User: The target is Golgi-associated plant pathogenesis-related protein 1-like, from Homosclerophorida.

Target sequence: MGCTGSRGLGEFERDALESHNRYRKKHGAPPLRWSNECQRFARNWANHLAKTGKFEHGNHSGMGQNLGMVYGKEATGEGVTTMWYDEVQSYSFNNPSFQSNTGHFTQVVWKETKEFGIAKAVAKDGKVYMVGNYKPPGNVMNHFAENVERAK

Starting binder: QKVYEESGFTAHLRINGERIELEGPPKSISSPSGKRQAEKFKKKVLEVLDEYYKDYPKERKEIKKALKEKDYDKAYKLLEKLNKKAEKQ

Structure prediction before any mutation:
């Protein structure tokens, strides 16, 4: 229906998608579209994380994936997106490549990624696990220069 | 008040036009989570070397040495260099 596909989304999901697209615009990346498929994989993995407490990637089926966890504060789509994006402060635009501490940021702004879905799950101990899945995946070796541009 | 991030991230590489999944190297191996990420990364790198880079014995040896030394960032960078070299040939 719309270009971004946010119609009918809950507040958390809409907030995450819109926040992604605000940051992406700053970096010259086209907006992401919402993907129910990406969210389905993200939901399954968020539920797994909440059940096990093992904070690790999984169930991404060739998609890119960003993870977040919050405890003791509200879990918002903007909040988790900003946490991932803030790694931009450490990214070396003069040497665009992999950096072990900026992989969440580079996925958020990855130009060739088109689709996004996010889910959260609350663990019994009150931790909230948030999982974002991306299609096509970002963080492809040797393709950072054309996919991660400086903010304007 | 506290937000955790996984120390690794999903990564990919292209070999002969095919997109191959790779685990990212860990940010640190001082925690159980980081150690698990390191083992996943090492396993996947070795699988990629064996399946796709048999014809590059020097580069395989360098990458395996970096993994043995637990220098996972170096192993990743060496694989990145090998990937770039192989795609140009």
């Amino acid at each position: 229906m719309g270009c971004t596909g946010s119609r009918g989304l809950g507040e958390f999901e809409r907030d995450a998608l819109e926040s992604h697209n605000r940051y992406r615009k700053k970096h010259g990346a086209p907006p992401l579209r919402w993907s129910n498929e990406c969210q389905r994989f993200a939901r399954n993995w968020a539920n797994h994380l909440a059940k096990t407490g093992k904070f690790e990637h999984g169930n991404h089926s060739g998609m890119g994936q960003n993870l977040g966890m919050v405890y003791g504060k509200e879990a918002t789509g903007e909040g988790v997106t900003t946490m991932w994006y803030d790694e931009v402060q450490s990214y070396s635009f003069n040497n665009p490549s992999f950096q072990s501490n900026t992989g969440h940021f580079t996925q958020v702004v990855w130009k060739e990624t088109k689709e996004f879905g996010i889910a959260k799950a609350v663990a019994k101990d009150g931790k909230v696990y948030m999982v974002g899945n991306y299609k096509p995946p970002g963080n492809v070796m040797n393709h950072f220069a054309e996919n991660v541009e400086r903010a304007k | 008040q506290k937000v955790y991030e996984e120390s690794g991230f999903t990564a990919h590489l292209r070999i002969n036009g095919e997109r191959i999944e790779l685990e990212g190297p860990p940010k640190s191996i001082s925690s159980p989570s980081g150690k698990r990420q390191a083992e996943k990364f090492k396993k996947k790198v070795l699988e990629v070397l064996d399946e796709y880079y048999k014809d590059y014995p020097k580069e395989r040896k360098e990458i395996k040495k970096a993994l043995k030394e637990k220098d996972y960032d170096k192993a990743y960078k060496l694989l990145e260099k090998l990937n770039k070299k192989a795609e140009k040939q």

Reply: All structures and outcomes here are a model's predictions, plausible but not measured.

User: Would the K2W, E5R, E6L, K40D variant hurt the binder's grip? K2 has a backbone hydrogen bond with target Y71, E5 and E6 rest on target M83 and F55, and K40 forms a salt bridge with target E56.

Reply: Yes, it is predicted to weaken binding. W2 trades the backbone bond for contact with target V70, R5 stays on M83, and L6 touches F55 and M69. D40 loses the bridge, as does binder K27 with target E87. These lost polar links may outweigh the added hydrophobic contact.

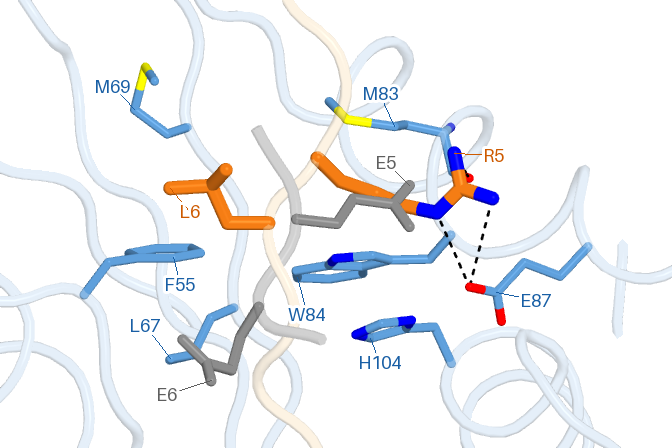
Binder changes E6L and E5R near target F55, M69 and M83, with old side chains gray, new ones orange and target residues blue. Here and below, any dashes link polar atoms that lie close in one sampled model; some don't hold up in repeat predictions, and the text doesn't count them.

User: True or false: Q1L, V3F, T10L and E80F would boost affinity. Q1 and V3 only graze the target. T10 sits against target H57, H60 and Q65, bonding to Q65's backbone, while E80 contacts target M141 and N142.

Reply: False; predicted affinity drops sharply, and no reliable bound arrangement emerges. Leucine may be too bulky and nonpolar for T10's polar surroundings, but any of the changes could contribute.

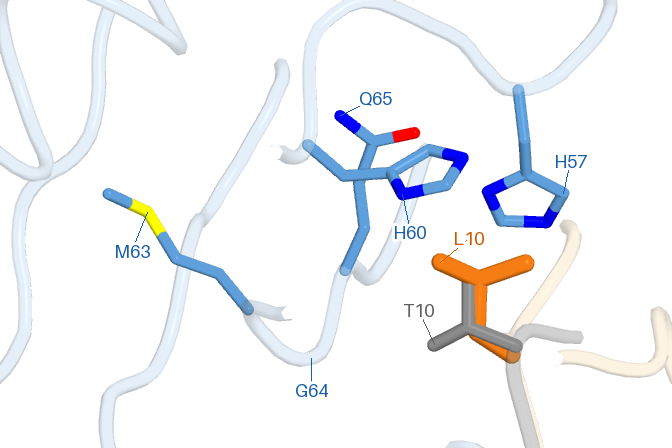
Binder change T10L near target H57, H60 and Q65.

User: What's the likely effect of E5D, E6D, R36Q and E80S? E5, E6 and E80 lie on target M83, F55 and M141, respectively. R36 bridges to target E56 but sits near the like-charged K54.

Reply: Likely no real change, so the start remains the baseline. D6 loses steady contact, while D5 reaches target F55 and hydrogen-bonds to H104. Q36 hydrogen-bonds to E56, and S80 adds a bond to target N142. Gains and losses may cancel.

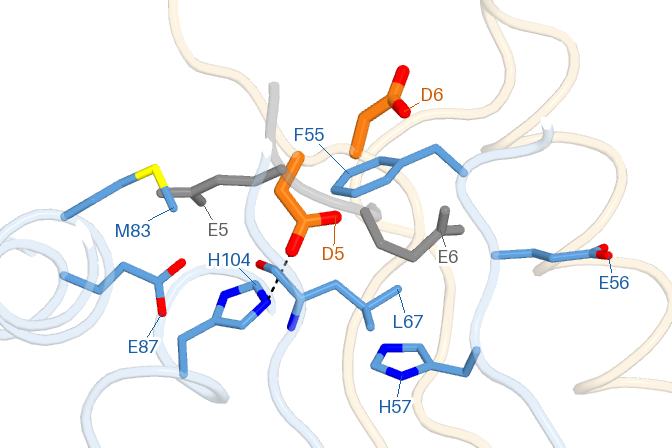
Binder changes E5D and E6D near target F55, M83 and H104.

User: Would E6F with H12R hurt the grip? E6 touches target F55. H12, on the second strand, rests on target P137 and pairs its backbone with N139 and M141.

Reply: Yes, binding is expected to weaken. F6 still touches F55. R12 reaches target G62 and V140 but loses the pairing with N139, and binder R19 leaves P137. A flexible, charged side chain may suit this largely nonpolar patch poorly, though F6 could share the blame.

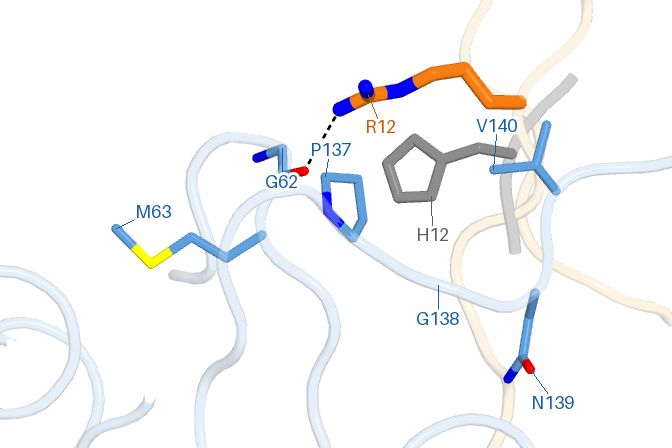
Binder change H12R near target G62, P137, N139 and V140.

User: True or false: T10D with H12F would raise affinity. T10 bonds to target Q65's backbone, and H12 lies on target P137.

Reply: False; modelled affinity stays level. F12 keeps both backbone pairings and spreads across target G62, M63, P137 and V140. D10 hydrogen-bonds to target H60 but lets go of Q65, and binder K27 loses its salt bridge. Those losses may offset the ring's broader contact.

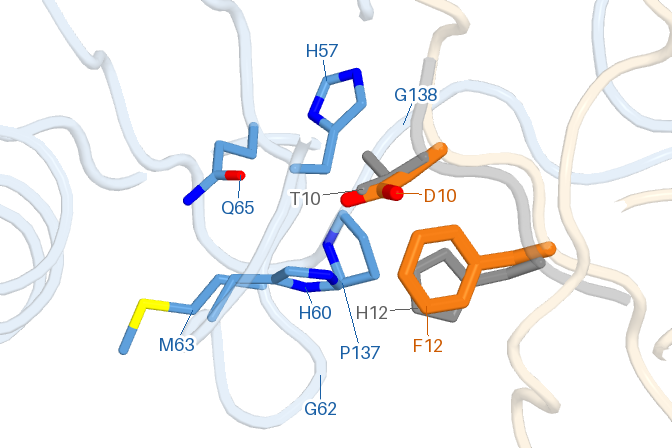
Binder changes H12F and T10D near target H60, M63, Q65 and P137.

User: What should D73E with Y76K do? Both are on the third helix, where D73 brushes target F98 and S100, and Y76 lies against target F98 and M141.

Reply: Likely a loss in binding. E73 gains a hydrogen bond to S100, and K76 gains one to F98's backbone, but K76 no longer touches M141. Lysine probably cannot replace a broad ring spanning these hydrophobic side chains.

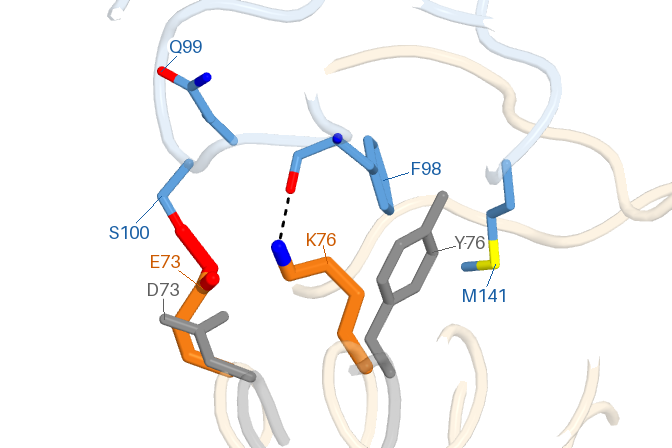
Binder changes Y76K and D73E near target F98, S100 and M141.

User: Would E5Y, Y76D, L79I and E80D loosen the grip? E5 touches target M83. The others all contact target M141, with Y76 also on F98.

Reply: Yes, the predicted loss is large, and the model cannot place the binder with confidence. Reshaping so much of M141's surroundings is a plausible cause, especially with a short, charged aspartate replacing the ring. No change is tested alone, though.

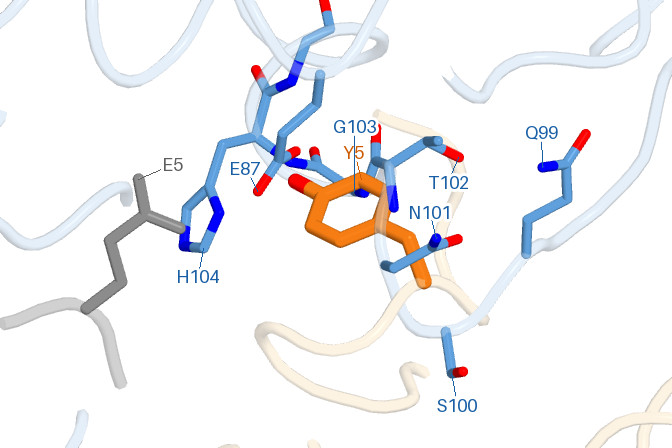
Binder change E5Y, overlaid on the baseline's pose, near target E87, N101 and H104.

User: True or false: Q1E with E6H would improve affinity. Q1 skims target Y71, G72 and K73, and E6 rests on target F55.

Reply: False; computed affinity holds level. E1 remains peripheral. H6 bonds to F55's backbone and also touches target E56, H57 and L67. The contacts don't explain why this brings no gain.

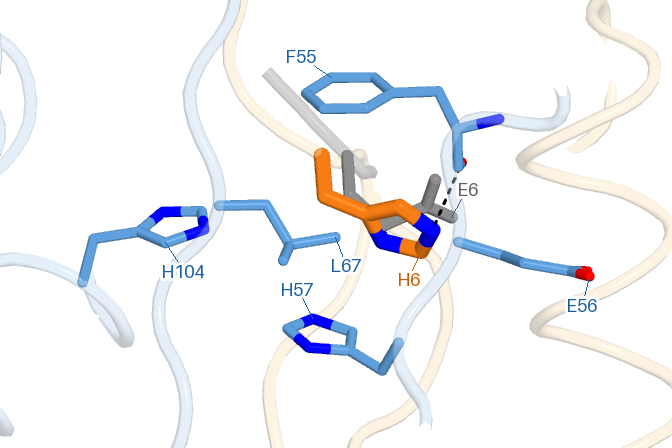
Binder change E6H near target F55, E56, H57 and L67.

User: What's the likely effect of H12Y with R19L? The old residues sit on neighboring strands, and both touch target P137.

Reply: Likely a gain in binding, and this variant becomes the baseline. Y12 keeps the backbone pairings, covers target M63, P137 and V140, and hydrogen-bonds to M63's backbone. L19 covers P137 and V140, while binder R14 leaves V140.

The patch seems to welcome hydrophobic cover. Tyrosine also offers a hydroxyl that the earlier phenylalanine lacks, but its contribution can't be separated from leucine's.

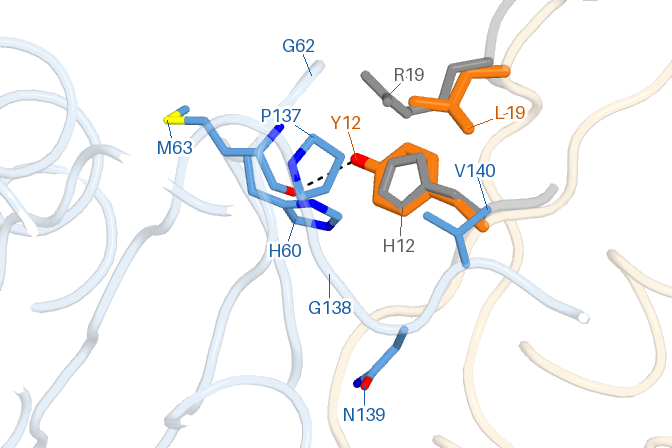
Binder changes H12Y and R19L near target M63, P137 and V140.

User: Would T10S with P32E hurt the grip? T10 contacts target H57, H60, Q65 and now N139. P32, on the first helix, has no steady contact.

Reply: No, binding should hold steady in the model. S10 only grazes H57, H60 and N139, and E32 makes no lasting contact. Threonine's contacts therefore look dispensable. Neither change is kept.

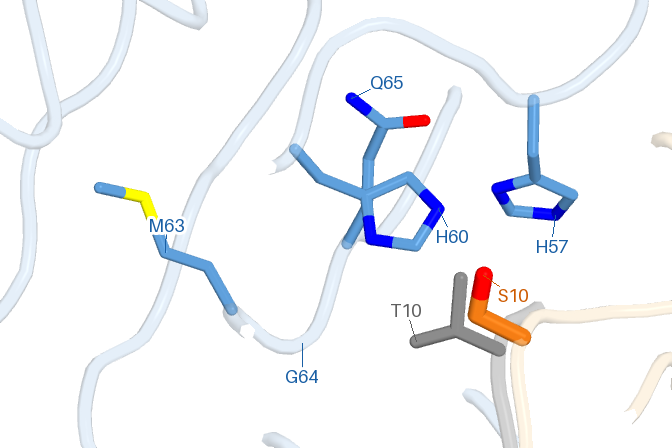
Binder change T10S near target H57, H60 and Q65.

User: True or false: S7K, L13K, E23M and P25E would boost affinity. S7 nestles against target F55 and L67, L13 against M141, and P25 against F98. E23 just brushes target H57.

Reply: False; predicted affinity falls steeply, with no dependable docked structure. Putting charges against hydrophobic target residues is probably costly, and lysine may not fit the space that S7 occupies.

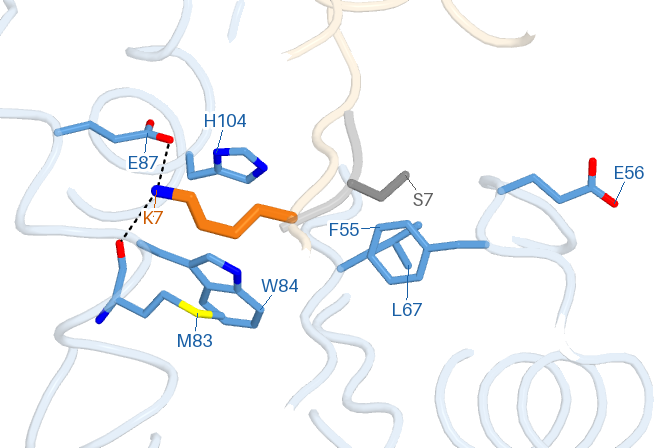
Binder change S7K near target F55, L67 and H104.

User: What do you expect from L13I with N83H? Both old residues lie on target M141, and N83 also hydrogen-bonds to target N142.

Reply: Binding likely improves, making this the new baseline. I13 and H83 keep the same partners, and binder F9 loses a backbone bond to target H57, so the contacts don't explain the gain. Isoleucine's preference for strands or a snugger fit around M141 might contribute.

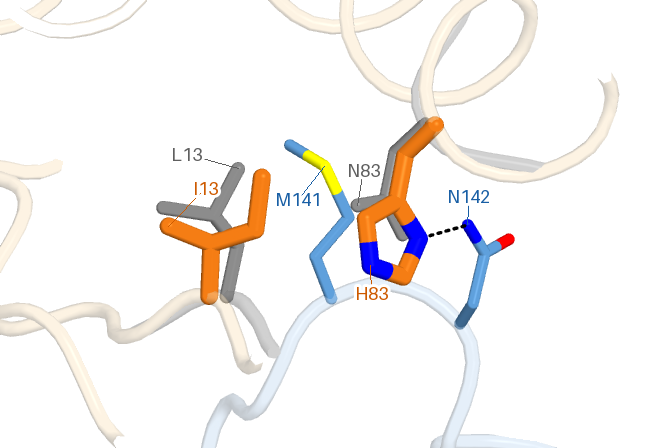
Binder changes N83H and L13I near target M141 and N142.

User: Would E6G with T10S weaken the grip? E6 now touches target F55, H57 and L67, while T10 contacts target H57, H60, Q65 and N139.

Reply: No, predicted binding stays about the same, and so does the baseline. G6 makes only glancing contact, while S10 pairs its backbone with Q65. The first strand seems to shift: binder Y4 engages target V70, E74 and T76 as binder V3 leaves V70 and M83. That may be an even trade.

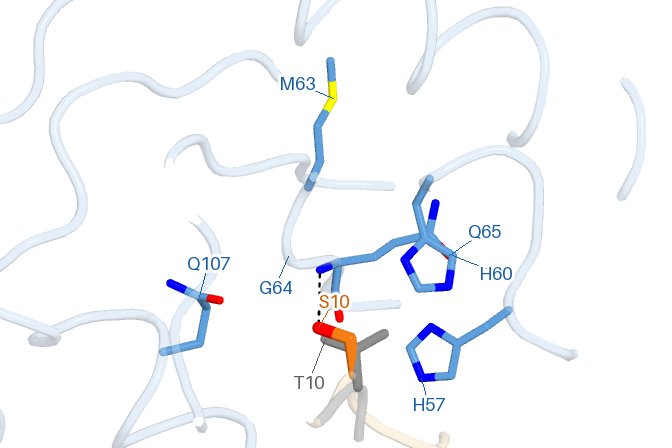
Binder change T10S near target H57, G64 and Q65.

User: True or false: E6G and T10S together with F9N and E23Y would raise affinity. E6 and T10 sit as just described, F9 rests on target F98 and G103, and E23 grazes target H60.

Reply: True, predicted affinity goes up, and all four changes enter the baseline. N9 keeps contact with F98, bonds to target S100's backbone, and uses its own backbone to bond to target H57. Y23 lies against H57, S10 touches Q65 and N139, and G6 has little contact. Binder Y4 again settles on target V70.

Since E6G and T10S are neutral as a pair, the gain probably needs F9N, E23Y or both, perhaps through better engagement around H57.

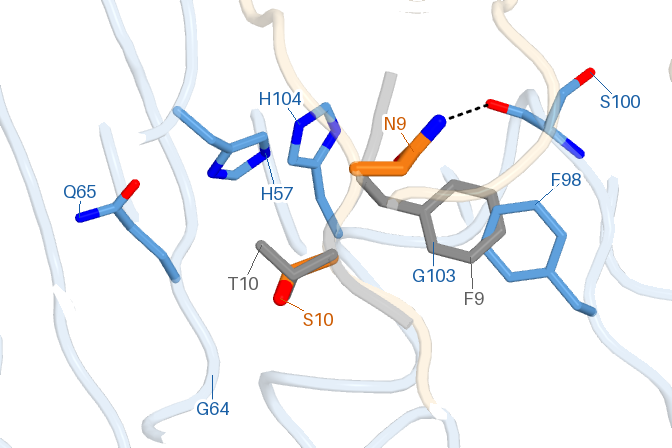
Binder changes F9N and T10S near target H57, Q65, F98 and S100.

User: What's the likely effect of V3S with Y4F? V3 hardly touches the target. Y4 sits among target V70, K73, G79, V80, M83 and M130, hydrogen-bonding to the backbones of E74 and T76.

Reply: Likely no real change, so neither is kept. S3 stays marginal. F4 loses those hydrogen bonds and K73 but keeps the hydrophobic contacts, suggesting that the ring matters more than the hydroxyl here.

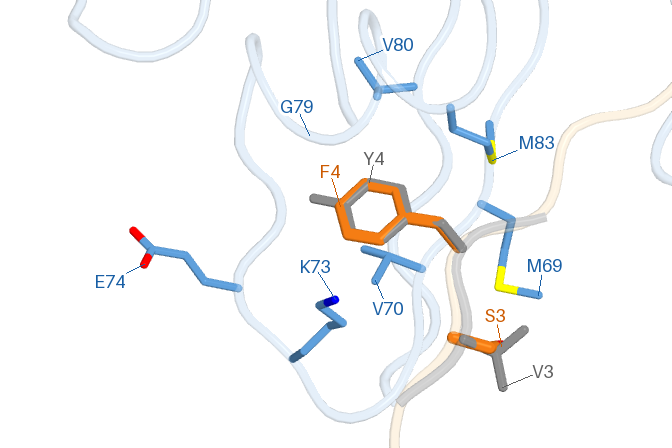
Binder changes Y4F and V3S near target V70, E74, V80 and M83.

User: Would S7N, P25K, S33L and L79G hurt the grip? S7 touches target F55 and makes backbone bonds to L67 and H104. P25 lies on target F98, S33 bonds to F55's backbone, and L79 contacts target M141.

Reply: Yes, binding is predicted to weaken greatly, leaving no trustworthy placement. Leucine cannot make serine's side-chain hydrogen bond, and glycine removes cover from M141 and may destabilize the helix. Crowding at position 7 or a charge at 25 could also matter.

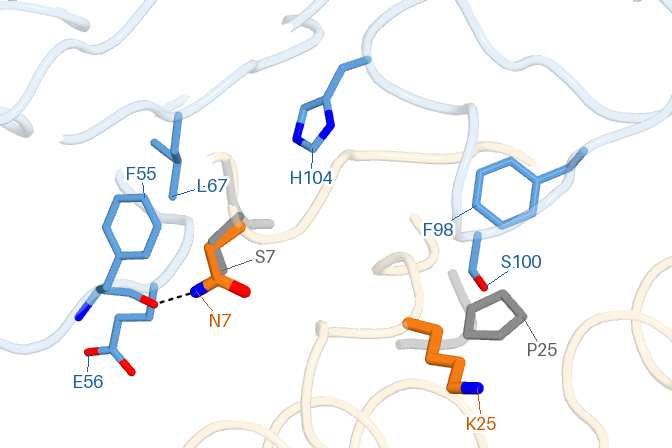
Binder changes S7N and P25K near target F55, L67 and F98.

User: True or false: Y4F, K27R, Y76R and K84E would boost affinity. Y4 fills the pocket by target V70, K27 touches target N101, Y76 spans F98 and M141, and K84 touches N142.

Reply: False; expected affinity goes far down. R27 gains a salt bridge to target E87 and a bond to N101, but F4 leaves its pocket and E84 only skims N142. R76 bonds to F98's backbone and loses M141, as lysine does. Because Y4F is tolerated alongside V3S, the other changes or the combination probably cause the loss, with Y76R a leading suspect.

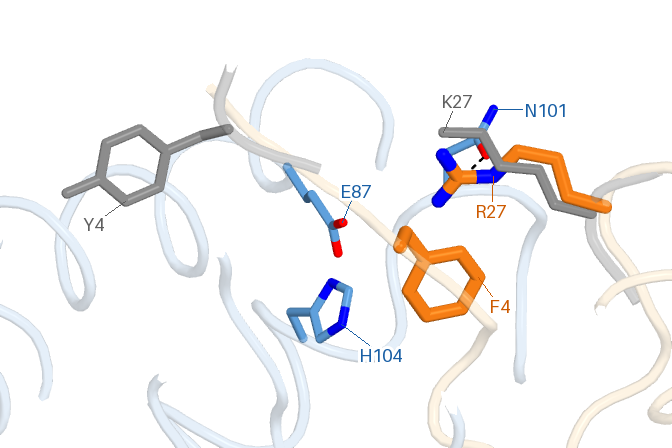
Binder changes Y4F and K27R, with the old binder overlaid on the new pose, near target E87, N101 and H104.

User: Which design is best overall, and what does this target want?

Reply: The best carries E6G, F9N, T10S, H12Y, L13I, R19L, E23Y and N83H. It is predicted to bind far better than the start, with a confidently modelled interface.

Final binder: QKVYEGSGNSAYIRINGELIELYGPPKSISSPSGKRQAEKFKKKVLEVLDEYYKDYPKERKEIKKALKEKDYDKAYKLLEKLHKKAEKQ

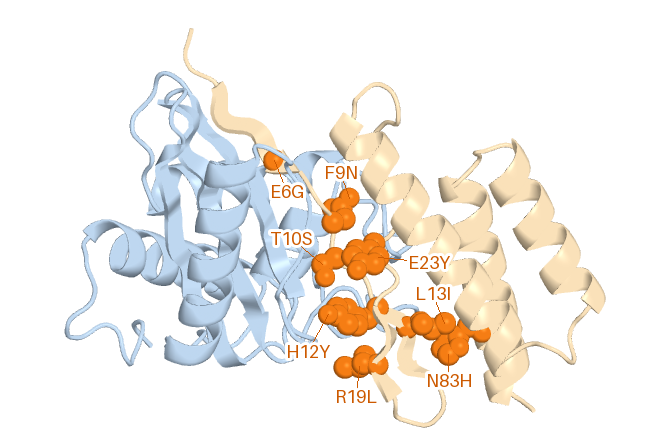
The final complex, with the target pale blue, the binder pale orange and side chains that differ from the start as orange spheres.

The predictions favor hydrophobic cover for target F98 and M141, supplied by binder P25, Y76, I13 and L79, with H83 alongside. They also favor tyrosine at binder position 12 together with leucine at 19 over target P137 and V140, and an aromatic ring at 4 in the pocket by target V70 and M83.

Backbone pairing holds the strands in place, joining binder E5, S7 and Y12 to target M69, L67 and N139/M141. Around target H57, the favored combination is a small polar residue at binder position 10, asparagine at 9 and tyrosine at 23. Binder R36 and K40 complement target E56, although glutamine is tolerated at 36, and position 6 needs no side chain.

The predictions argue against charges at binder positions 12, 13, 25 and 76, enlarging S7, replacing L79, and large hydrophobic residues at 6 or 10. Each warning comes from variants with several changes, so the blame on any one position remains an inference.